The target is diphthamide biosynthesis protein 4 from Mucoromycotina, or possibly one domain of it.

Target sequence: MSTHYEVLQVSETASLDIIKQRFQQLILEHHPDKRTNSNDGTQAHNILKAWEVLRNPTSRKNYDIELQSQRNKKDVAIGAEVDLDDMEYTEDDHSFSLVCRCSGDYVITEDELEAGIDVVGCNNCSLRIRVLYDVVEEDDEEEDN

Starting minibinder: NPAPPGPAGFAAEEYRRMLAMLIRMAARLRRAGYPISYAEVRERARNPRLRQRLLRTFRRRLREVRRARRRQ

Every structure and binding outcome here comes from computation, and nothing has been measured.

## Variant 1: positions 28, 31 and 69

The variant with R28→Q, R31→E and R69→K is predicted to bind far worse than the starting design, our first template. In the template's first helix, R28 forms salt bridges with target D83 and D85, and R31 with target D134. R69, in the third helix, hydrogen-bonds to the target backbone at V135. The variant has no reliable docking. Removing positive charge and adding a carboxylate beside these aspartates is a plausible cause.

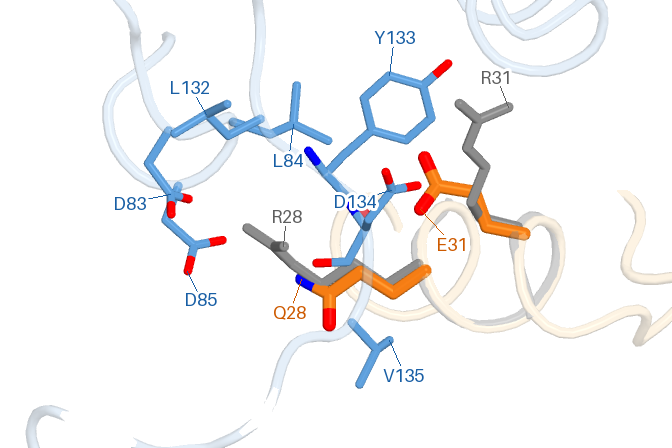
R28→Q and R31→E, overlaid on the template's pose near target D83, D85 and D134, with old side chains gray, new ones orange and target residues blue. Only one of the repeated predictions is pictured each time, with dashes for its possible hydrogen bonds; the text goes by what most predictions agree on, which may be fewer bonds.

## Variant 2: positions 19, 62 and 67

L19→W, L62→D and R67→H are expected to come out far behind the template. L19 lies against target Y89 and E91, L62 grazes target V135, and R67 has no lasting contact. No convincing complex forms. Tryptophan may be too bulky, or aspartate unwelcome beside a valine in an acidic stretch.

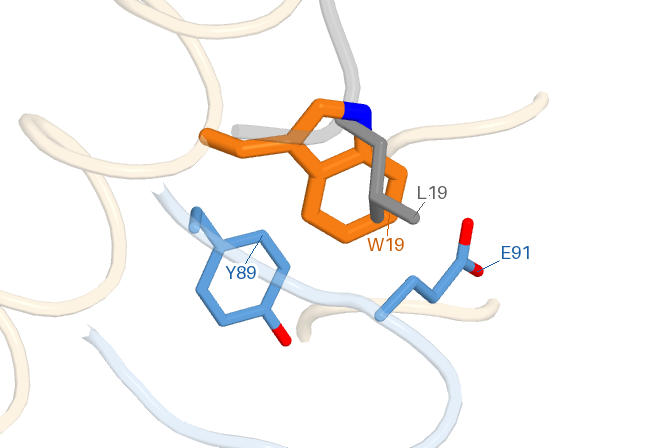
L19→W with target Y89 and E91.

## Variant 3: positions 24, 38 and 62

R24→Y, Y38→D and L62→Q are likely, together, to be very detrimental to binding. R24 hydrogen-bonds to the target backbone at L84 and M87 while resting against L84, D85 and F96. Y38, in the second helix, leans on target E110, and L62 is marginal. The model cannot place this variant with confidence. Tyrosine cannot reproduce arginine's spread of hydrogen-bond donors, and D38 may repel E110.

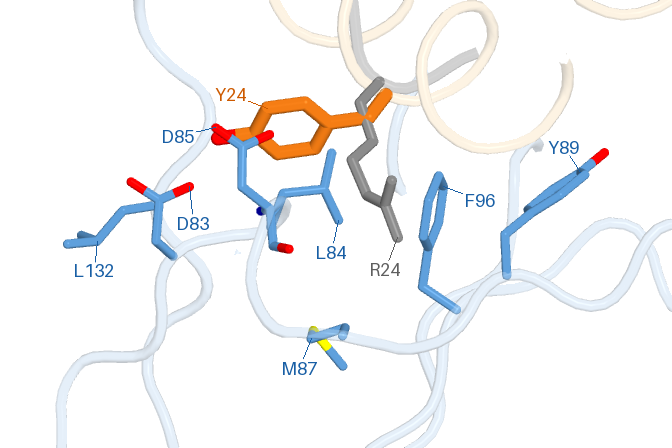
R24→Y, overlaid on the template's pose near target L84, D85, M87 and F96.

## Variant 4: positions 19, 23 and 24

L19→F, I23→K and R24→H sharply lower predicted affinity. In the template, these residues cover target Y89 and F96 and their surroundings, with I23 touching both rings. The variant's placement is uncertain. Lysine would bring a charge into that greasy contact, and histidine lacks the reach of R24, so either could contribute.

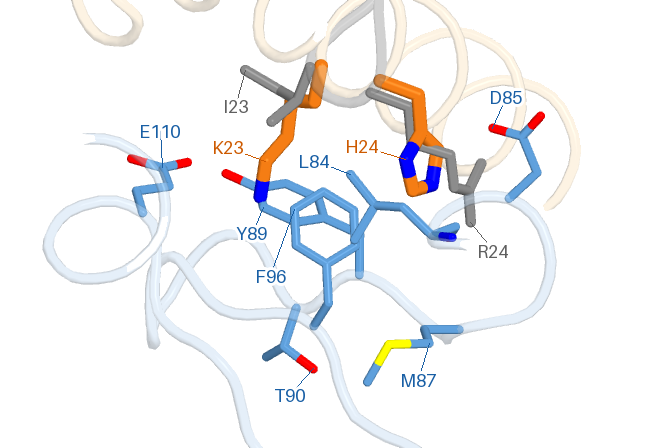
R24→H and I23→K, overlaid on the template's pose near target L84, Y89 and F96.

## Variant 5: positions 23, 28 and 30

Against the template, I23→L, R28→F and R30→P are predicted to leave a much poorer binder. No dependable pose emerges. Leucine is a mild change beside target Y89 and F96, so I suspect the others. F28 cannot pair with target D83 and D85, while P30 gives up a salt bridge to target E114 and probably distorts the first helix.

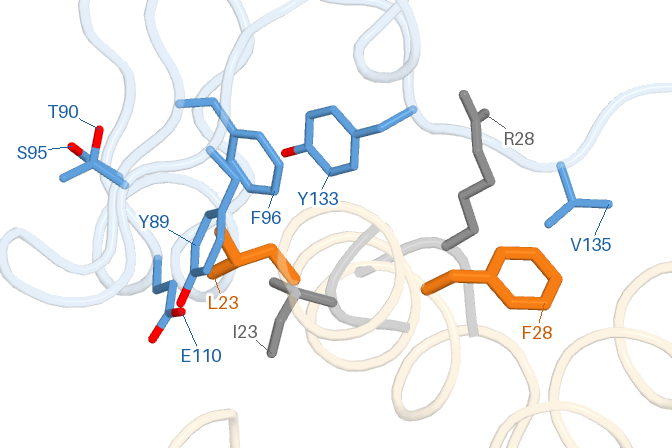
R28→F and I23→L, overlaid on the template's pose near target Y89, F96 and Y133.

## Variant 6: positions 25, 35 and 65

With M25→L, P35→N and V65→I, modelled binding stays about the same. Position 25 and loop position 35 make no steady target contact before or after. I65 only brushes target V135, where V65 sat snugly, but binder L62 now settles against it, perhaps compensating. The template is unchanged.

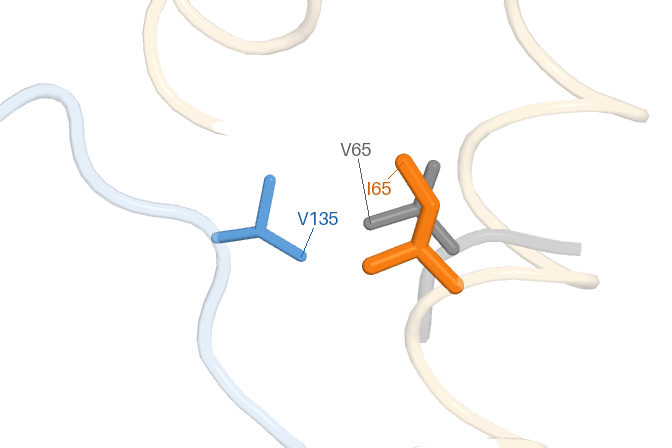
V65→I with target V135.

## Variant 7: positions 24, 67 and 70

R24→L, R67→N and R70→H should land far behind the template, according to the model. The variant finds no trustworthy position. R67 has no stable partner and R70 just skims target E137 and E138, which makes position 24 the main suspect. Leucine could still lie against target F96, but its side chain cannot hydrogen-bond to the backbone at L84 and M87.

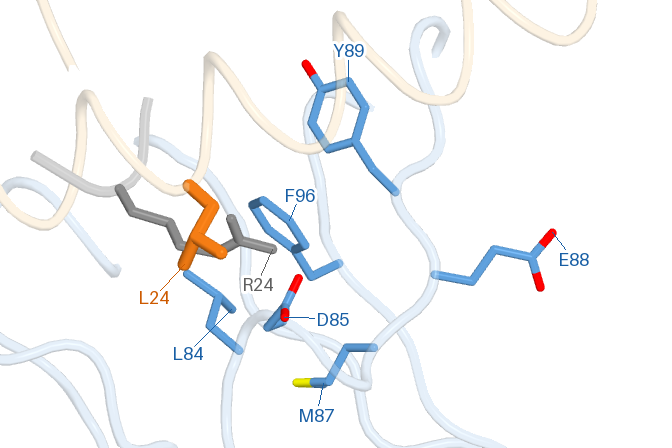
R24→L with target L84, D85, M87 and F96.

## Variant 8: positions 23, 50 and 69

I23→L, L50→G and R69→L are predicted to be beneficial for binding. L23 keeps the contacts with target Y89 and F96, and position 50 stays off the interface. L69 trades a hydrogen bond to the target backbone for packing against V135 and V136, a natural setting for leucine. Binder Y38 also picks up target L113 and E114. The added packing may explain the gain, though no swap is isolated. All three carry forward into the new template.

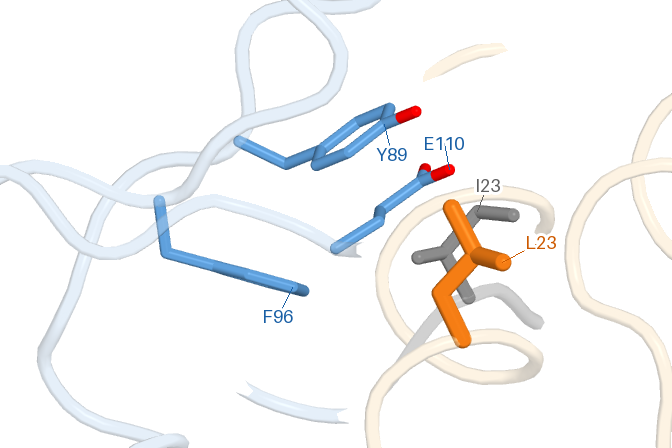
I23→L with target Y89, F96 and E110.

## Variant 9: positions 59, 62 and 65

R59→F, L62→I and V65→T cut the computed affinity steeply, and the docking becomes unreliable. In the template's third helix, R59 has no regular partner, L62 grazes target V135 and V65 rests on it. Threonine makes that contact more polar, but these few contacts do not really explain so large a loss.

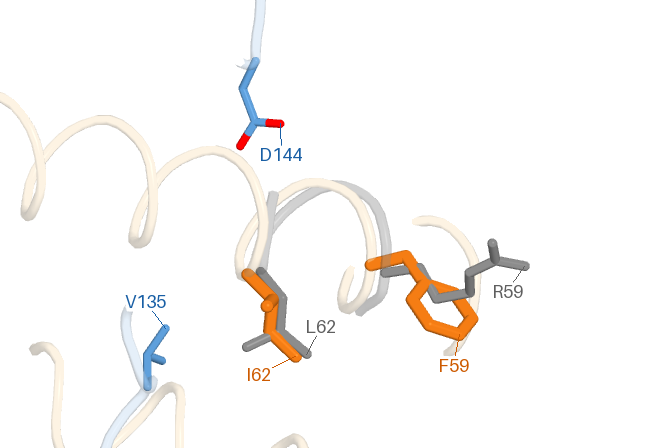
R59→F and L62→I with target V135 and D144.

## Variant 10: positions 62, 66 and 69

L62→A, R66→E and L69→M are predicted to make a far weaker binder, with no credible pose. The template's R66 lies against target D139, so glutamate would bring like charges together along the target's acidic tail. The other swaps alter the hydrophobic cover that L69, and marginally L62, give target V135.

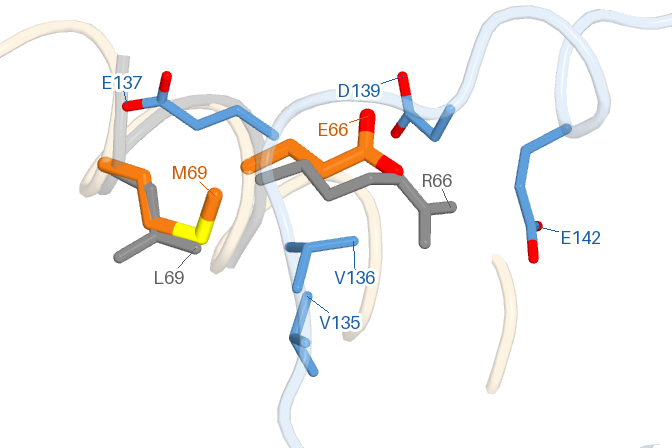
R66→E and L69→M, overlaid on the template's pose near target V135, V136 and D139.

## Variant 11: positions 27, 30 and 31

The variant carrying A27→Y, R30→K and R31→H is modelled as binding much worse. In this template, A27 lightly touches target L84, L113 and Y133, and R30 rests on target E114. R31 pairs with target D118 and D134 and hydrogen-bonds to G116 and Y133. The variant cannot be placed reliably. Tyrosine may not fit where alanine sat, and a mostly neutral histidine is a poor partner for aspartates.

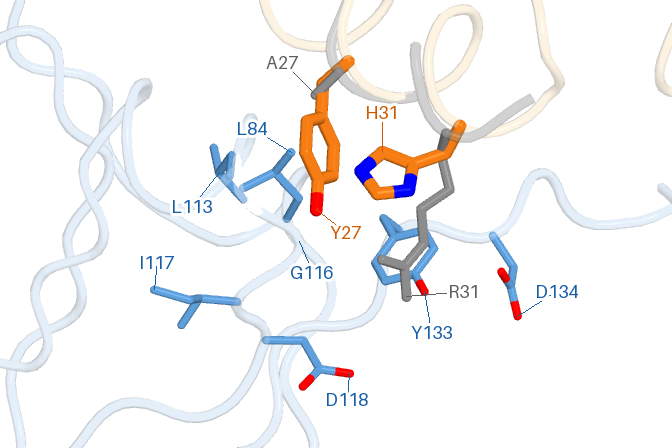
R31→H and A27→Y with target L84, L113, D118, Y133 and D134.

## Variant 12: positions 19, 20 and 23

L19→A, A20→V and L23→F are expected to fall well behind the template. All three original residues touch target Y89, and L23 also reaches F96. No settled complex results. Shrinking one side chain while enlarging two neighbours probably spoils the fit around Y89, even though all remain hydrophobic.

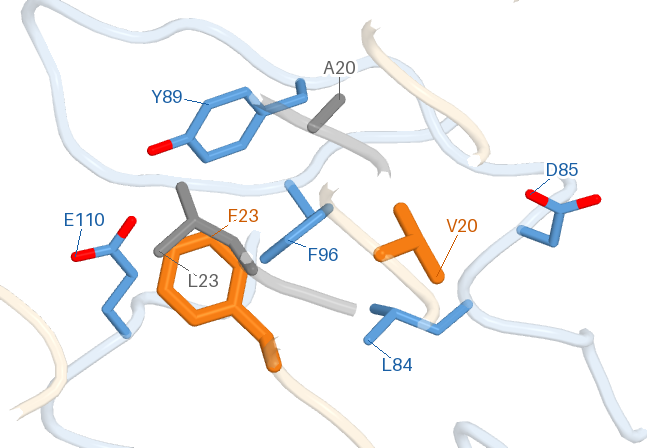
L23→F and A20→V with target Y89 and F96.

## Variant 13: positions 24, 31 and 69

R24→Y, R31→L and L69→V are likely to be severely detrimental, and the model again offers no firm pose. The swaps remove the arginine that bonds to the target backbone at L84 and M87, and the one that pairs with target D118 and D134. Valine also has less reach toward target V135 and V136. I would suspect the lost arginines first.

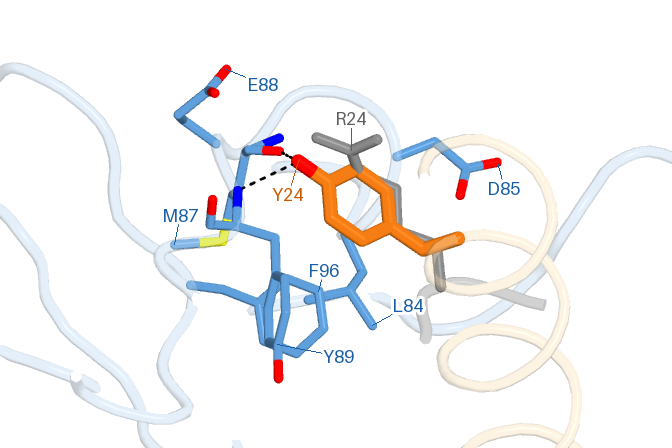
R24→Y with target L84, D85, M87 and F96.

## Variant 14: positions 15, 59 and 69

Y15→N, R59→K and L69→Y lower predicted affinity a great deal. Here we can see what goes missing. Y15 lay against target E91 and hydrogen-bonded to it, whereas the shorter N15 holds no contact. Y69 merely brushes target E137, abandoning V135 and V136. Position 59 stays clear of the target. Loosening both ends of the interface may account for the drop.

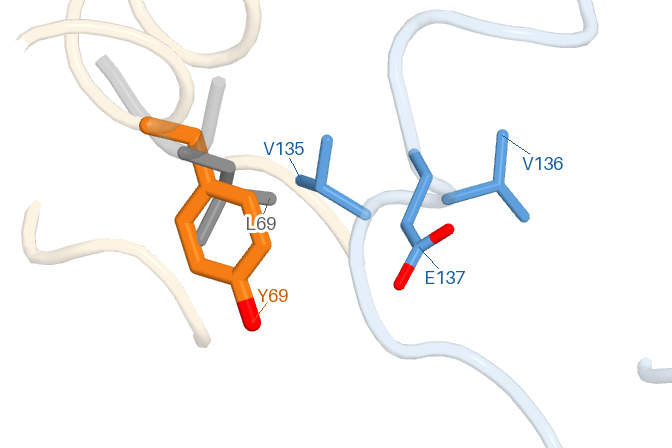
L69→Y with target V135, V136 and E137.

## Variant 15: positions 23, 30 and 62

L23→I, R30→K and L62→Y are predicted to give a better binder than the template. I23 keeps target Y89 and F96, so either isomer appears to fit. K30 forms a salt bridge with target E114, where R30 only packed. Y62 lies against target V135, which leucine hardly reached, and binder R28 adds packing on target D134.

These gains seem to outweigh binder Y38 losing target L113 and E114, and binder L69 losing V135. This variant becomes the template.

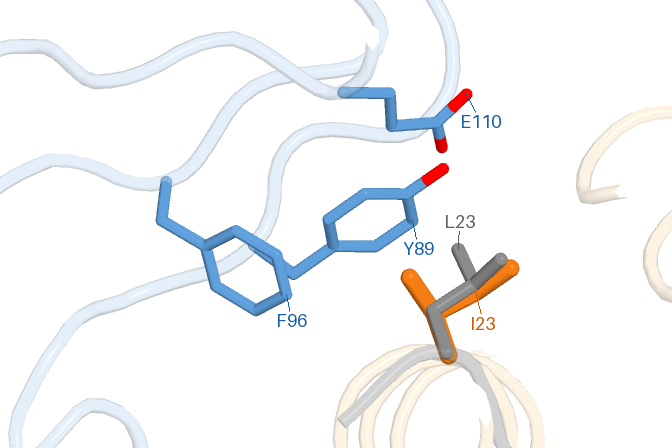
L23→I with target Y89, F96 and E110.

## Variant 16: positions 30, 31 and 38

With K30→R, R31→K and Y38→L, predicted binding improves. R30 replaces the salt bridge to target E114 with packing and a hydrogen bond to its backbone. K31 loses the bonds to target D118 and Y133, but still rests on Y133 and keeps the salt bridge to D134.

Where Y38 touched only target E110, L38 fits against E110, L113 and E114, and its backbone hydrogen-bonds to E114. A smaller side chain may let the second helix sit closer, although the credit belongs to the set. All three swaps enter the template.

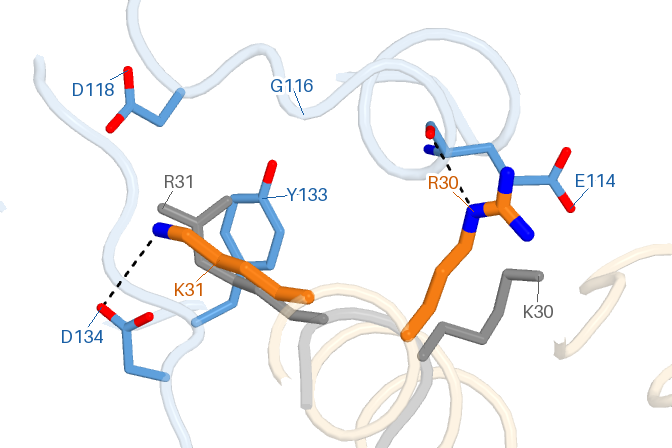
R31→K and K30→R with target E114, D118, Y133 and D134.

## Variant 17: positions 20, 30 and 66

A20→I, R30→Q and R66→W are expected to trail the template by a wide margin, with no clear docking. Isoleucine may crowd target Y89, where A20 fits. R30 and R66 hydrogen-bond to the target backbone at E114 and V136, respectively, and replacing both also strips positive charge from a binder facing an acidic surface.

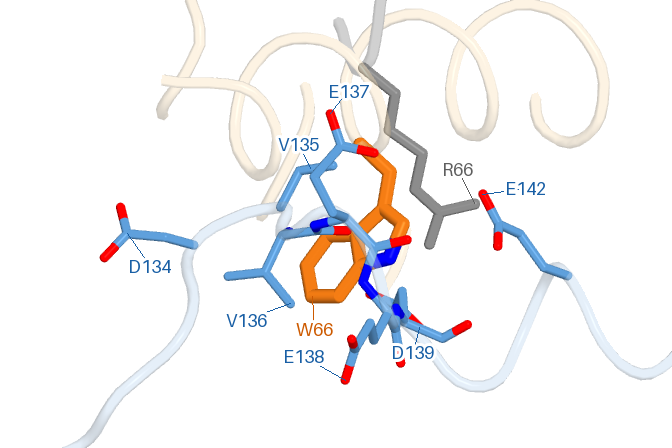
R66→W, overlaid on the template's pose near target V136, E137, E138 and D139.

## Variant 18: positions 19, 24 and 37

L19→I, R24→K and S37→H are likely to be roughly neutral for binding. I19 retains target Y89 and E91. K24 loses the backbone hydrogen bonds to target L84 and M87 but keeps its packing and the template's salt bridge to D85. In the loop, H37 hydrogen-bonds to target E114, which serine only grazed. Binder R30 gains a salt bridge to E114, while binder L38 stops packing on it.

A long, positive side chain at 24 may therefore matter more than those backbone bonds, though the new contacts could mask a cost. The template stays.

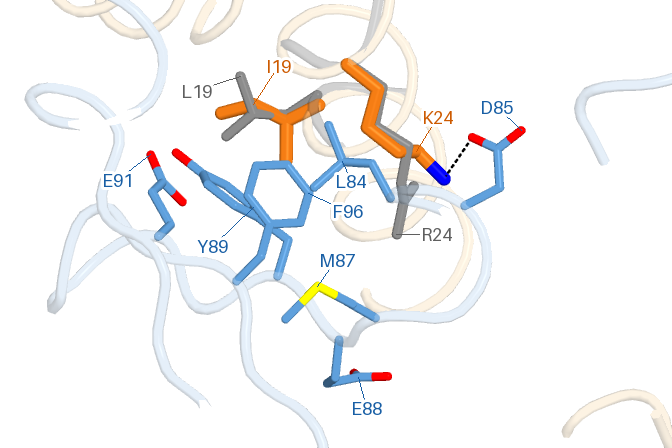
R24→K and L19→I with target L84, D85, M87, Y89, E91 and F96.

## What this target wants

The best design is variant 16, which has a confidently modelled interface and is predicted to bind far better than the start. Its net swaps are R31→K, Y38→L, L50→G, L62→Y and R69→L.

Final sequence: NPAPPGPAGFAAEEYRRMLAMLIRMAARLRKAGYPISLAEVRERARNPRGRQRLLRTFRRRYREVRRALRRQ

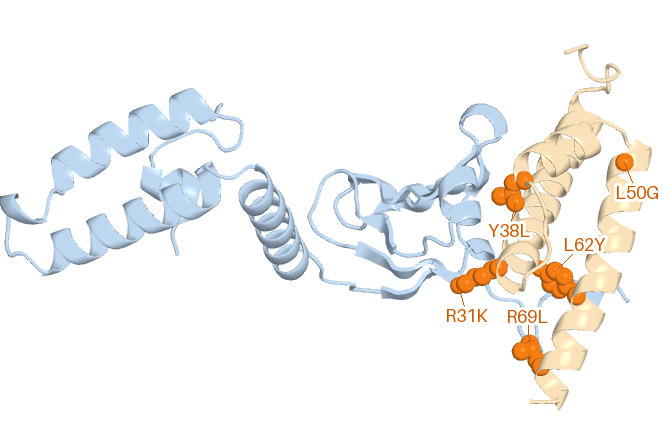
The whole final complex, with the target pale blue, the binder pale orange and side chains that differ from the start as orange spheres.

The predictions favor a first helix that combines long positive side chains with a compact hydrophobic patch. Binder R24 and R28 serve target D85 and D83, position 30 meets E114, and position 31 meets D134. Lysine appears acceptable at 24, 30 and 31. Leucine or isoleucine at 19 and 23, with alanine at 20, fits the surface around target Y89 and F96. Y15 reaches target E91, and the small A27 sits against L113.

On the second helix, the favored design sets L38 against target E110, L113 and E114, with R42 pairing with E110. On the third, Y62 and V65 cover target V135, R66 bonds to the backbone of V136, and R70 pairs with E137.

The predictions argue against acidic side chains facing this target, removing the interface's positive charges, bulkier residues at 19, 20, 23 or 27, and proline within the first helix. Since every swap came with two others, these preferences are inferences from combinations.